Engineer: The surface our nanobody covers on this DUF190 domain-containing protein is mostly beta strand, with some loop residues and a little helix.

The target sequence is: METAFSITVTLNLKHKKLPYGKFSLGRDKVSSMEIFSMLKGRGGSEHSCSIQMDLTQEITGLPVPIGMIHCSLEELKENVSVISREIFRIAQLEEGEIIPLK

The starting binder is: QVQLQESGGGLVQPGGSLRLSCAASGFAFSDNNMYWVRQAPEKGLEWVSTIIASNGVKYYKDSVKGRFTVSRDNAKNTLYLQMNSLKPEDAAQYYCAAVLSPDGEFRHYRGQGTQVTVSS

In silico complex, binder last:
Amino acid sequence: METAFSITVTLNLKHKKLPYGKFSLGRDKVSSMEIFSMLKGRGGSEHSCSIQMDLTQEITGLPVPIGMIHCSLEELKENVSVISREIFRIAQLEEGEIIPLK
Amino acid sequence: QVQLQESGGGLVQPGGSLRLSCAASGFAFSDNNMYWVRQAPEKGLEWVSTIIASNGVKYYKDSVKGRFTVSRDNAKNTLYLQMNSLKPEDAAQYYCAAVLSPDGEFRHYRGQGTQVTVSS
Repeated sequence: METAFSITVTLNLKHKKLPYGKFSLGRDKVSSMEIFSMLKGRGGSEHSCSIQMDLTQEITGLPVPIGMIHCSLEELKENVSVISREIFRIAQLEEGEIIPLK
Repeated sequence: QVQLQESGGGLVQPGGSLRLSCAASGFAFSDNNMYWVRQAPEKGLEWVSTIIASNGVKYYKDSVKGRFTVSRDNAKNTLYLQMNSLKPEDAAQYYCAAVLSPDGEFRHYRGQGTQVTVSS
């Protein structure tokens, strides 16, 4: 059975949740938790009209949130940059073979 | 041998309360996150709540937040779900679950479940 980690981004509006994005992190729990720990935001209760970022673990098609933060738009911008950088850093360390195409 | 056994379900009126228990054995209960999922007829499995082993942080599905409380007693290897202000939409078979990785891959372990019925 496979498990996968992702970070999902949701806009919490007063009357609905609007999905904004999803970052696939792969199958490594430690790396996924490390990336999530670097993100800026607040834990705990939701805020009206806030940006929510969840660390989810999917097992047999059942996504289970194992981390949740709320952040501002400015923090989201920084968090996306961190996620992108860390995914490439970890993949480069794991592969050692990321080669420019030309 | 991992074993999870839920109990405490039953029939309640809307607005009523129930407390579910989950007896766990066969793994290091205190070291592992625990969660509750539920399944209503004609619906798939739905996540309800998570309690994190390392720091006790609790997460809830939005529709139960403020009404349900997850807790654990590590001395008794028991997970609890206190359900207050029950609504007909909460009626389901409730399962406690753990994600364990004895072979390096995470696997979902759950019990046989306990039925919660909310009369209208």

Analyst: Every structure and binding outcome here is predicted from modelled complexes, and none is measured. Numbering is sequential along each chain, without an antibody scheme. At the start, the binder's CDRs and framework cover target Ile59, Leu62, Val64, Pro65, Gly67 and Met68. Binder Phe106 meets target Thr3 and Lys29, and binder Asp62 forms a salt bridge with target Lys17.

Engineer: True or false: the H108M variant binds less tightly than the start.

Analyst: True, it is predicted to bind less tightly. Binder His108, in CDR3, rests against target Ile59. With methionine the complex has no reliable arrangement, so there are no new contacts to explain the loss.

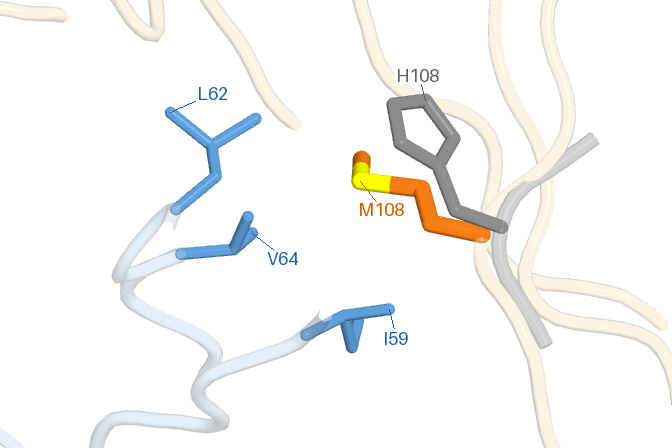
H108M is overlaid on the earlier pose near target Ile59, Leu62 and Val64, with the old side chain gray, the new one orange and target residues blue. Dashes in these pictures mark polar contacts in a single prediction; the text follows the consensus of the predictions, so the two can differ.

Engineer: How does T50W alter recognition of the target?

Analyst: Predicted recognition worsens. Binder Thr50, in CDR2, hydrogen-bonds to the backbone of target Pro65. Tryptophan is probably too bulky so near that backbone, and the binder's placement becomes uncertain.

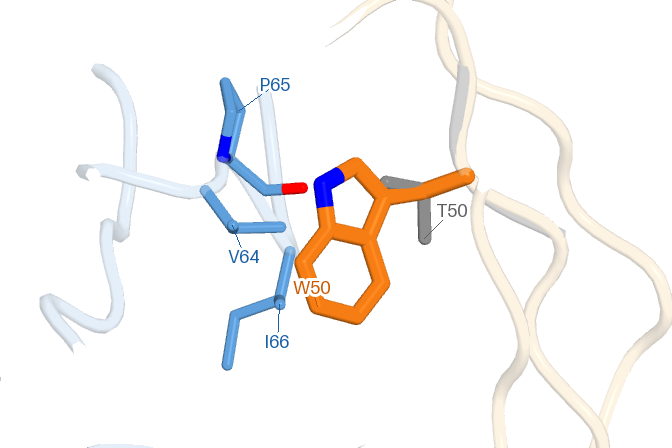
T50W is overlaid on the earlier pose near target Val64, Pro65 and Ile66.

Engineer: What is the expected outcome of T50R?

Analyst: Probably diminished binding. No dependable pose emerges. Arginine can donate hydrogen bonds, but is likely too long to replace threonine's link to target Pro65.

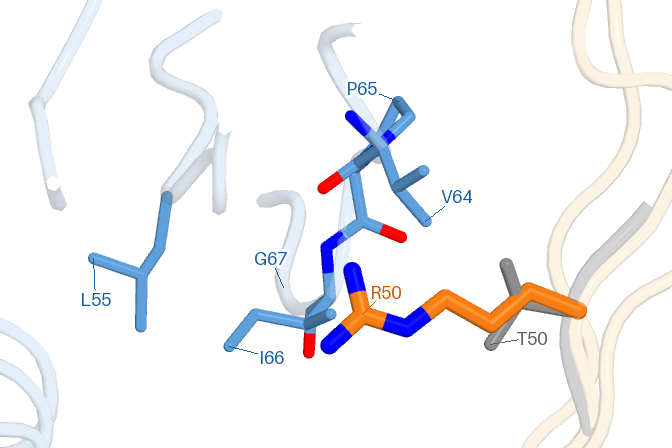
T50R is overlaid on the earlier pose near target Leu55 and Val64 through Gly67.

Engineer: T50I: good idea or bad idea for binding?

Analyst: Bad idea; predicted binding drops. Isoleucine branches like threonine but lacks the hydroxyl, and the pose is again unresolved. That suggests the hydrogen bond matters as well as size.

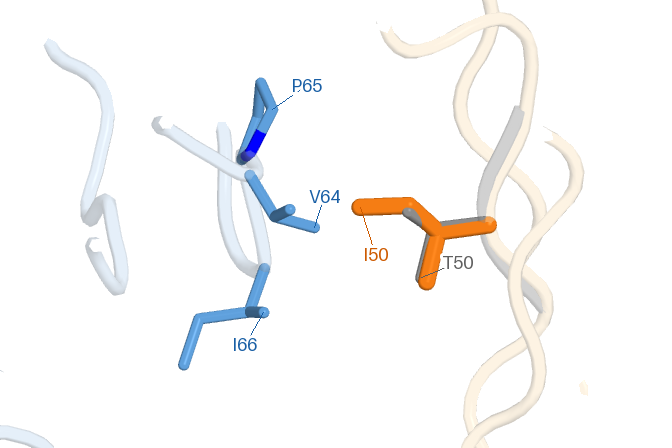
T50I is overlaid on the earlier pose near target Val64, Pro65 and Ile66.

Engineer: Judge V99I: does binding drop?

Analyst: No, predicted binding climbs sharply, and this variant becomes the current lead. In CDR3, binder Val99 touches target Ile59, while isoleucine reaches target Gln57 too, its extra carbon plausibly filling spare room. The binder also shifts, loosening its His108 from target Ile59.

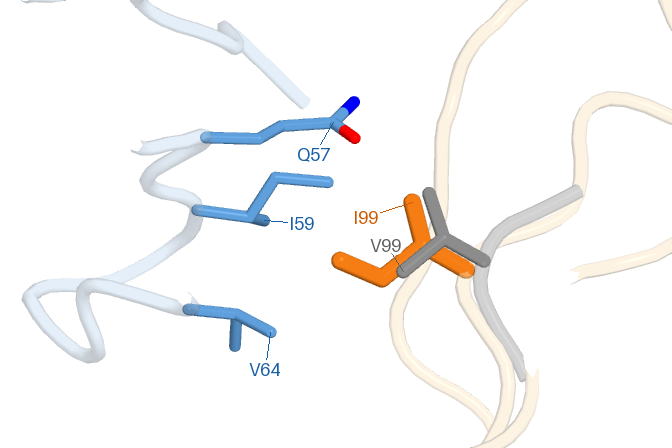
V99I is shown with target Gln57, Ile59 and Val64.

Engineer: True or false: adding V57D makes the current lead bind less tightly.

Analyst: True, according to the prediction. Neither valine nor aspartate at this CDR2 position keeps a consistent contact with the target. The pose moves, but the contacts don't explain the decline.

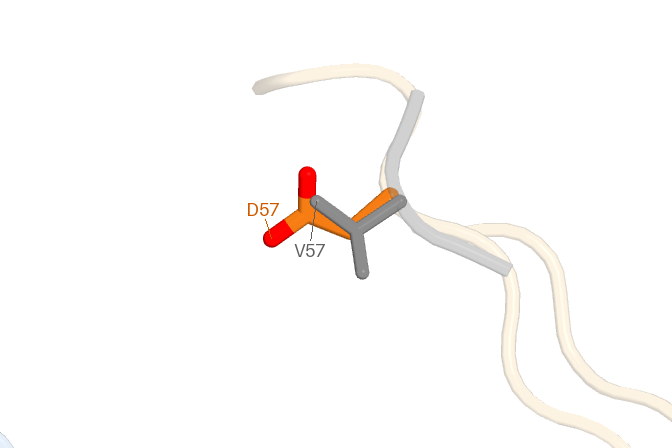
V57D is shown with no target residue close enough to draw.

Engineer: How does Y35S alter recognition?

Analyst: Modelled recognition worsens. Binder Tyr35, in CDR1, lies against target Val64, which serine only grazes. The binder shifts and its Lys65 meets target Ser45, apparently too little compensation for losing the ring.

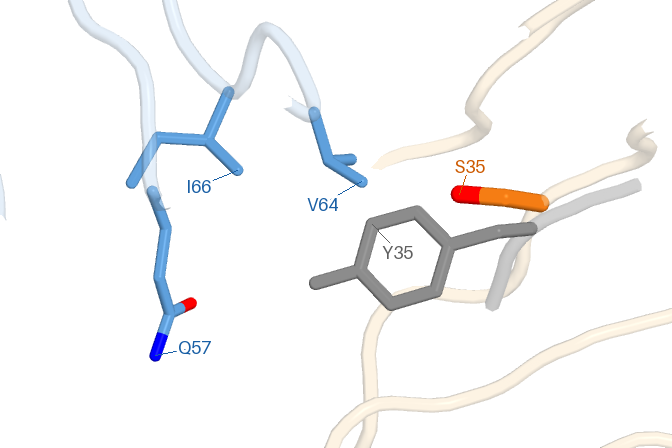
Y35S is shown with target Gln57, Val64 and Ile66.

Engineer: What should we expect from Y35N?

Analyst: Probably greatly diminished binding. The binder can no longer be placed with confidence. Like serine, asparagine is small and polar, so both trials suggest that target Val64 needs a broad nonpolar face against it.

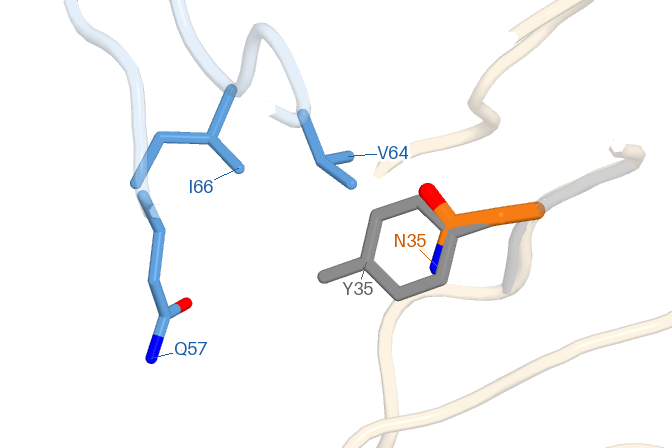
Y35N is overlaid on the earlier pose near target Gln57, Val64 and Ile66.

Engineer: Is N33V a good or bad idea?

Analyst: Bad; computed binding drops steeply. Binder Asn33, in CDR1, only brushes target Ile66, yet valine leaves the pose in doubt. So slight a contact hardly explains this, though asparagine may help shape the loop.

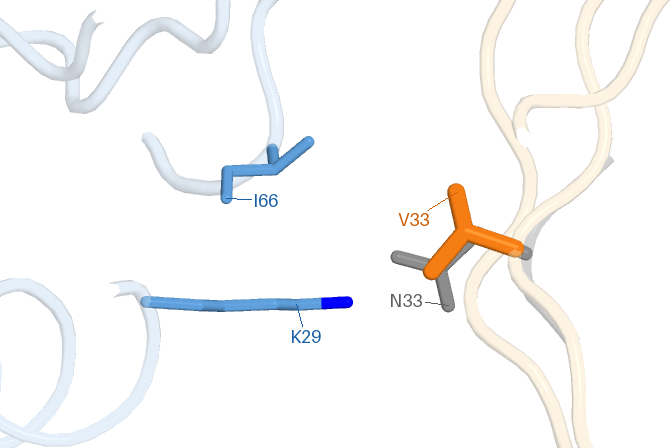
N33V is overlaid on the earlier pose near target Lys29 and Ile66.

Engineer: Judge Y59R: does binding fall?

Analyst: Yes, it is predicted to fall a long way. In the current lead, CDR2's Tyr59 covers target Gly67 and Met68 and hydrogen-bonds to the latter's backbone. Arginine yields no trustworthy pose, perhaps because a flexible, charged chain cannot replace a flat ring against the strand.

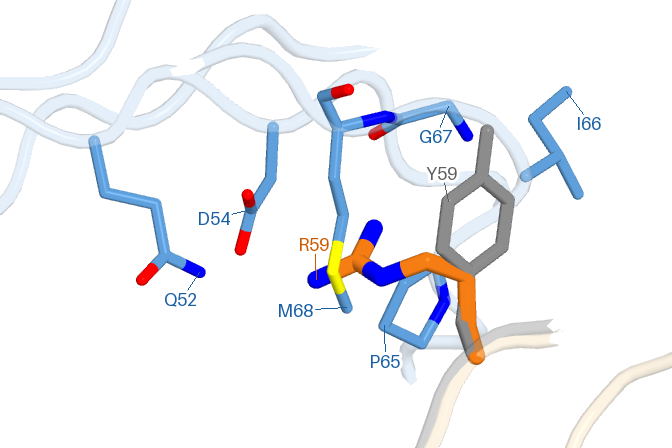
Y59R is overlaid on the earlier pose near target Gln52, Asp54 and Pro65 through Met68.

Engineer: True or false: the I99L variant binds less tightly than the current lead.

Analyst: True, far less tightly in the prediction. Binder Ile99 fits against target Gln57 and Ile59, whereas leucine leaves the docking uncertain. The two are the same size, so branching next to the backbone, which valine shares with isoleucine, may be what counts.

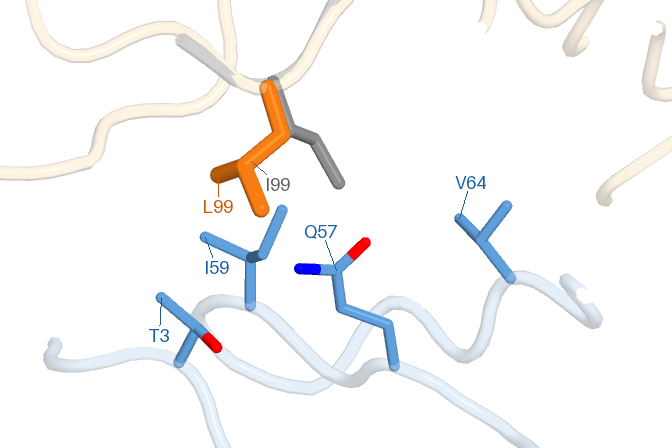
I99L is shown with target Thr3, Gln57, Ile59 and Val64.

Engineer: How does S101E change recognition?

Analyst: Predicted recognition improves, and the substitution joins V99I in the current lead. Neither serine nor glutamate at this CDR3 position holds a lasting target contact. The pose adjusts and binder Phe106 gains target Phe5, so the benefit may be indirect.

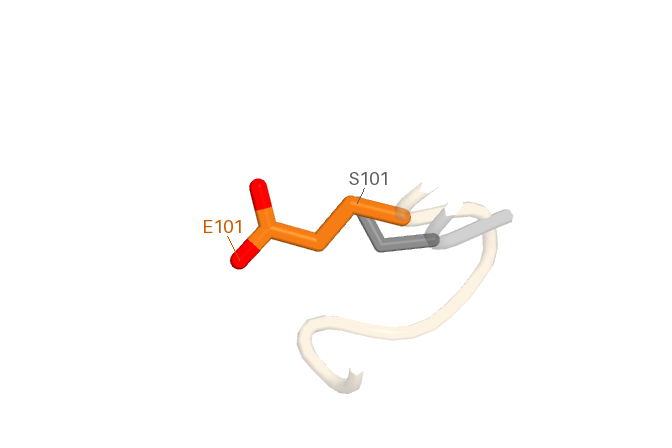
S101E is shown with no target residue near enough to draw.

Engineer: What is the expected outcome of T50N?

Analyst: Probably weaker binding. Asparagine keeps the hydrogen bond to target Pro65 and adds contact with target Val64. Binder Tyr59 gains target Pro65, while binder Trp47 trades target Met68 for Leu62. The bond alone seems insufficient, and threonine's shape may suit the neighbouring packing better.

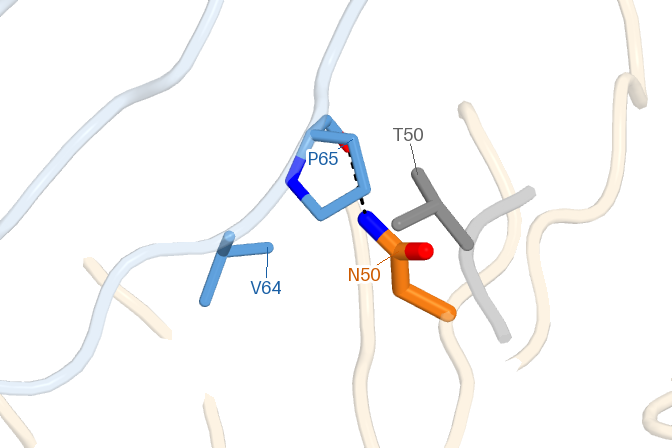
T50N is shown with target Val64 and Pro65.

Engineer: H108A: good idea or bad?

Analyst: Bad idea; predicted affinity plunges. Binder His108 now only skims target Ile59 and Leu62, but with alanine no convincing pose remains. Some bulk here may support the interface or CDR3 itself.

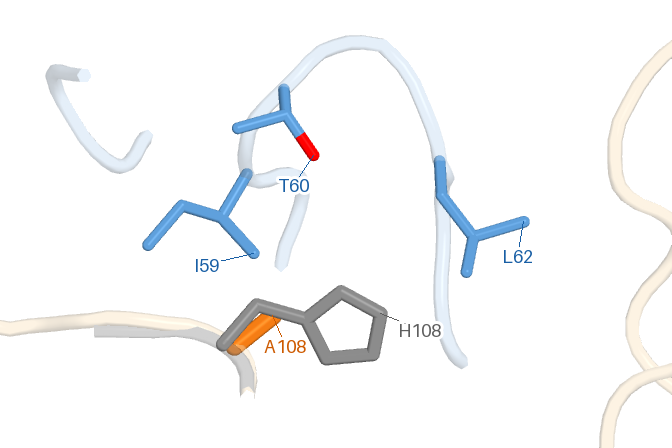
H108A is overlaid on the earlier pose near target Ile59, Thr60 and Leu62.

Engineer: Judge F106M: does binding drop?

Analyst: Yes, modelled binding drops. Methionine at this CDR3 position meets target Thr3, Phe5 and Lys29, just as phenylalanine does. The partners don't explain the loss, though a rigid aromatic ring may fit them more snugly.

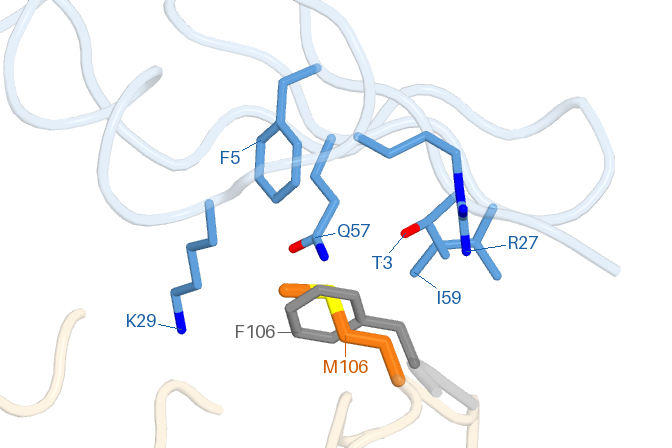
F106M is shown with target residues including Thr3, Phe5 and Lys29.

Engineer: True or false: the H108L variant binds less tightly than the current lead.

Analyst: False; it is predicted to bind more tightly, and the substitution is kept. Histidine makes only glancing contact with target Ile59 and Leu62, while leucine settles against Ile59. A nonpolar side chain plausibly suits that hydrocarbon surface better.

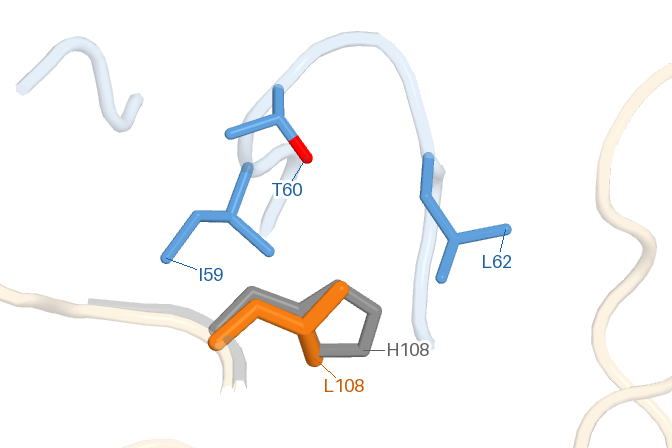
H108L is shown with target Ile59, Thr60 and Leu62.

Engineer: How does L108M alter recognition?

Analyst: Predicted recognition is about unchanged, so leucine stays. Methionine keeps target Ile59 and adds target Leu62 without clear benefit. It fares worse than histidine in the starting binder, so its value seems to depend on the substitutions made since, perhaps through the shifted pose.

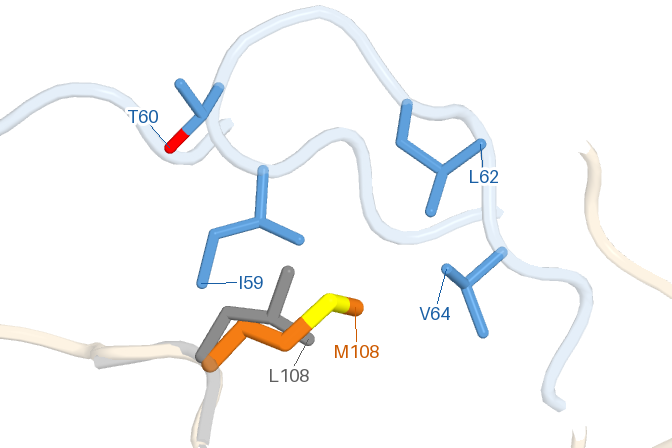
L108M is shown with target Ile59, Thr60, Leu62 and Val64.

Engineer: Which design ranks best overall?

Analyst: The one carrying V99I, S101E and H108L, all in CDR3. It is predicted to bind far better than the start, with a confidently modelled interface.

Its sequence is: QVQLQESGGGLVQPGGSLRLSCAASGFAFSDNNMYWVRQAPEKGLEWVSTIIASNGVKYYKDSVKGRFTVSRDNAKNTLYLQMNSLKPEDAAQYYCAAILEPDGEFRLYRGQGTQVTVSS

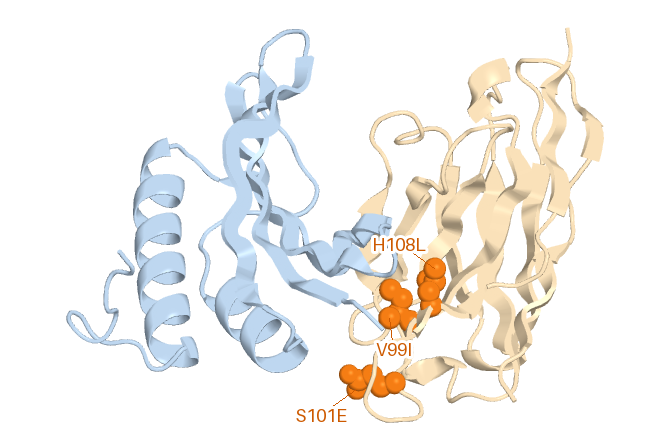
The final complex shows the target in pale blue and the binder in pale orange, with side chains that differ from the start as orange spheres.

Engineer: What does this target want from a binder?

Analyst: The predictions favor closely fitted, mostly nonpolar cover for its strands. In the binder's CDR3, that means isoleucine at 99 against target Gln57 and Ile59, phenylalanine at 106 against target Thr3, Phe5 and Lys29, and leucine at 108 against target Ile59, with methionine comparable in the final background. Glutamate at 101 is favored without a steady contact.

They also favor keeping binder Tyr35 over target Val64 and Ile66, binder Tyr59 along target Ile66 through Met68, and the small, polar binder Thr50 bonded to the backbone of target Pro65. Binder Leu45, Trp47 and Ile52 add packing, and binder Asp62 pairs with target Lys17 despite the like-charged target Glu46 nearby, though no trial varies those positions.

The predictions argue against replacing the rings at binder positions 35, 59 and 106, enlarging Thr50, moving the branch at 99 or shrinking 108 to alanine. N33V and V57D are disfavored too, so a position with little contact is not necessarily free to change.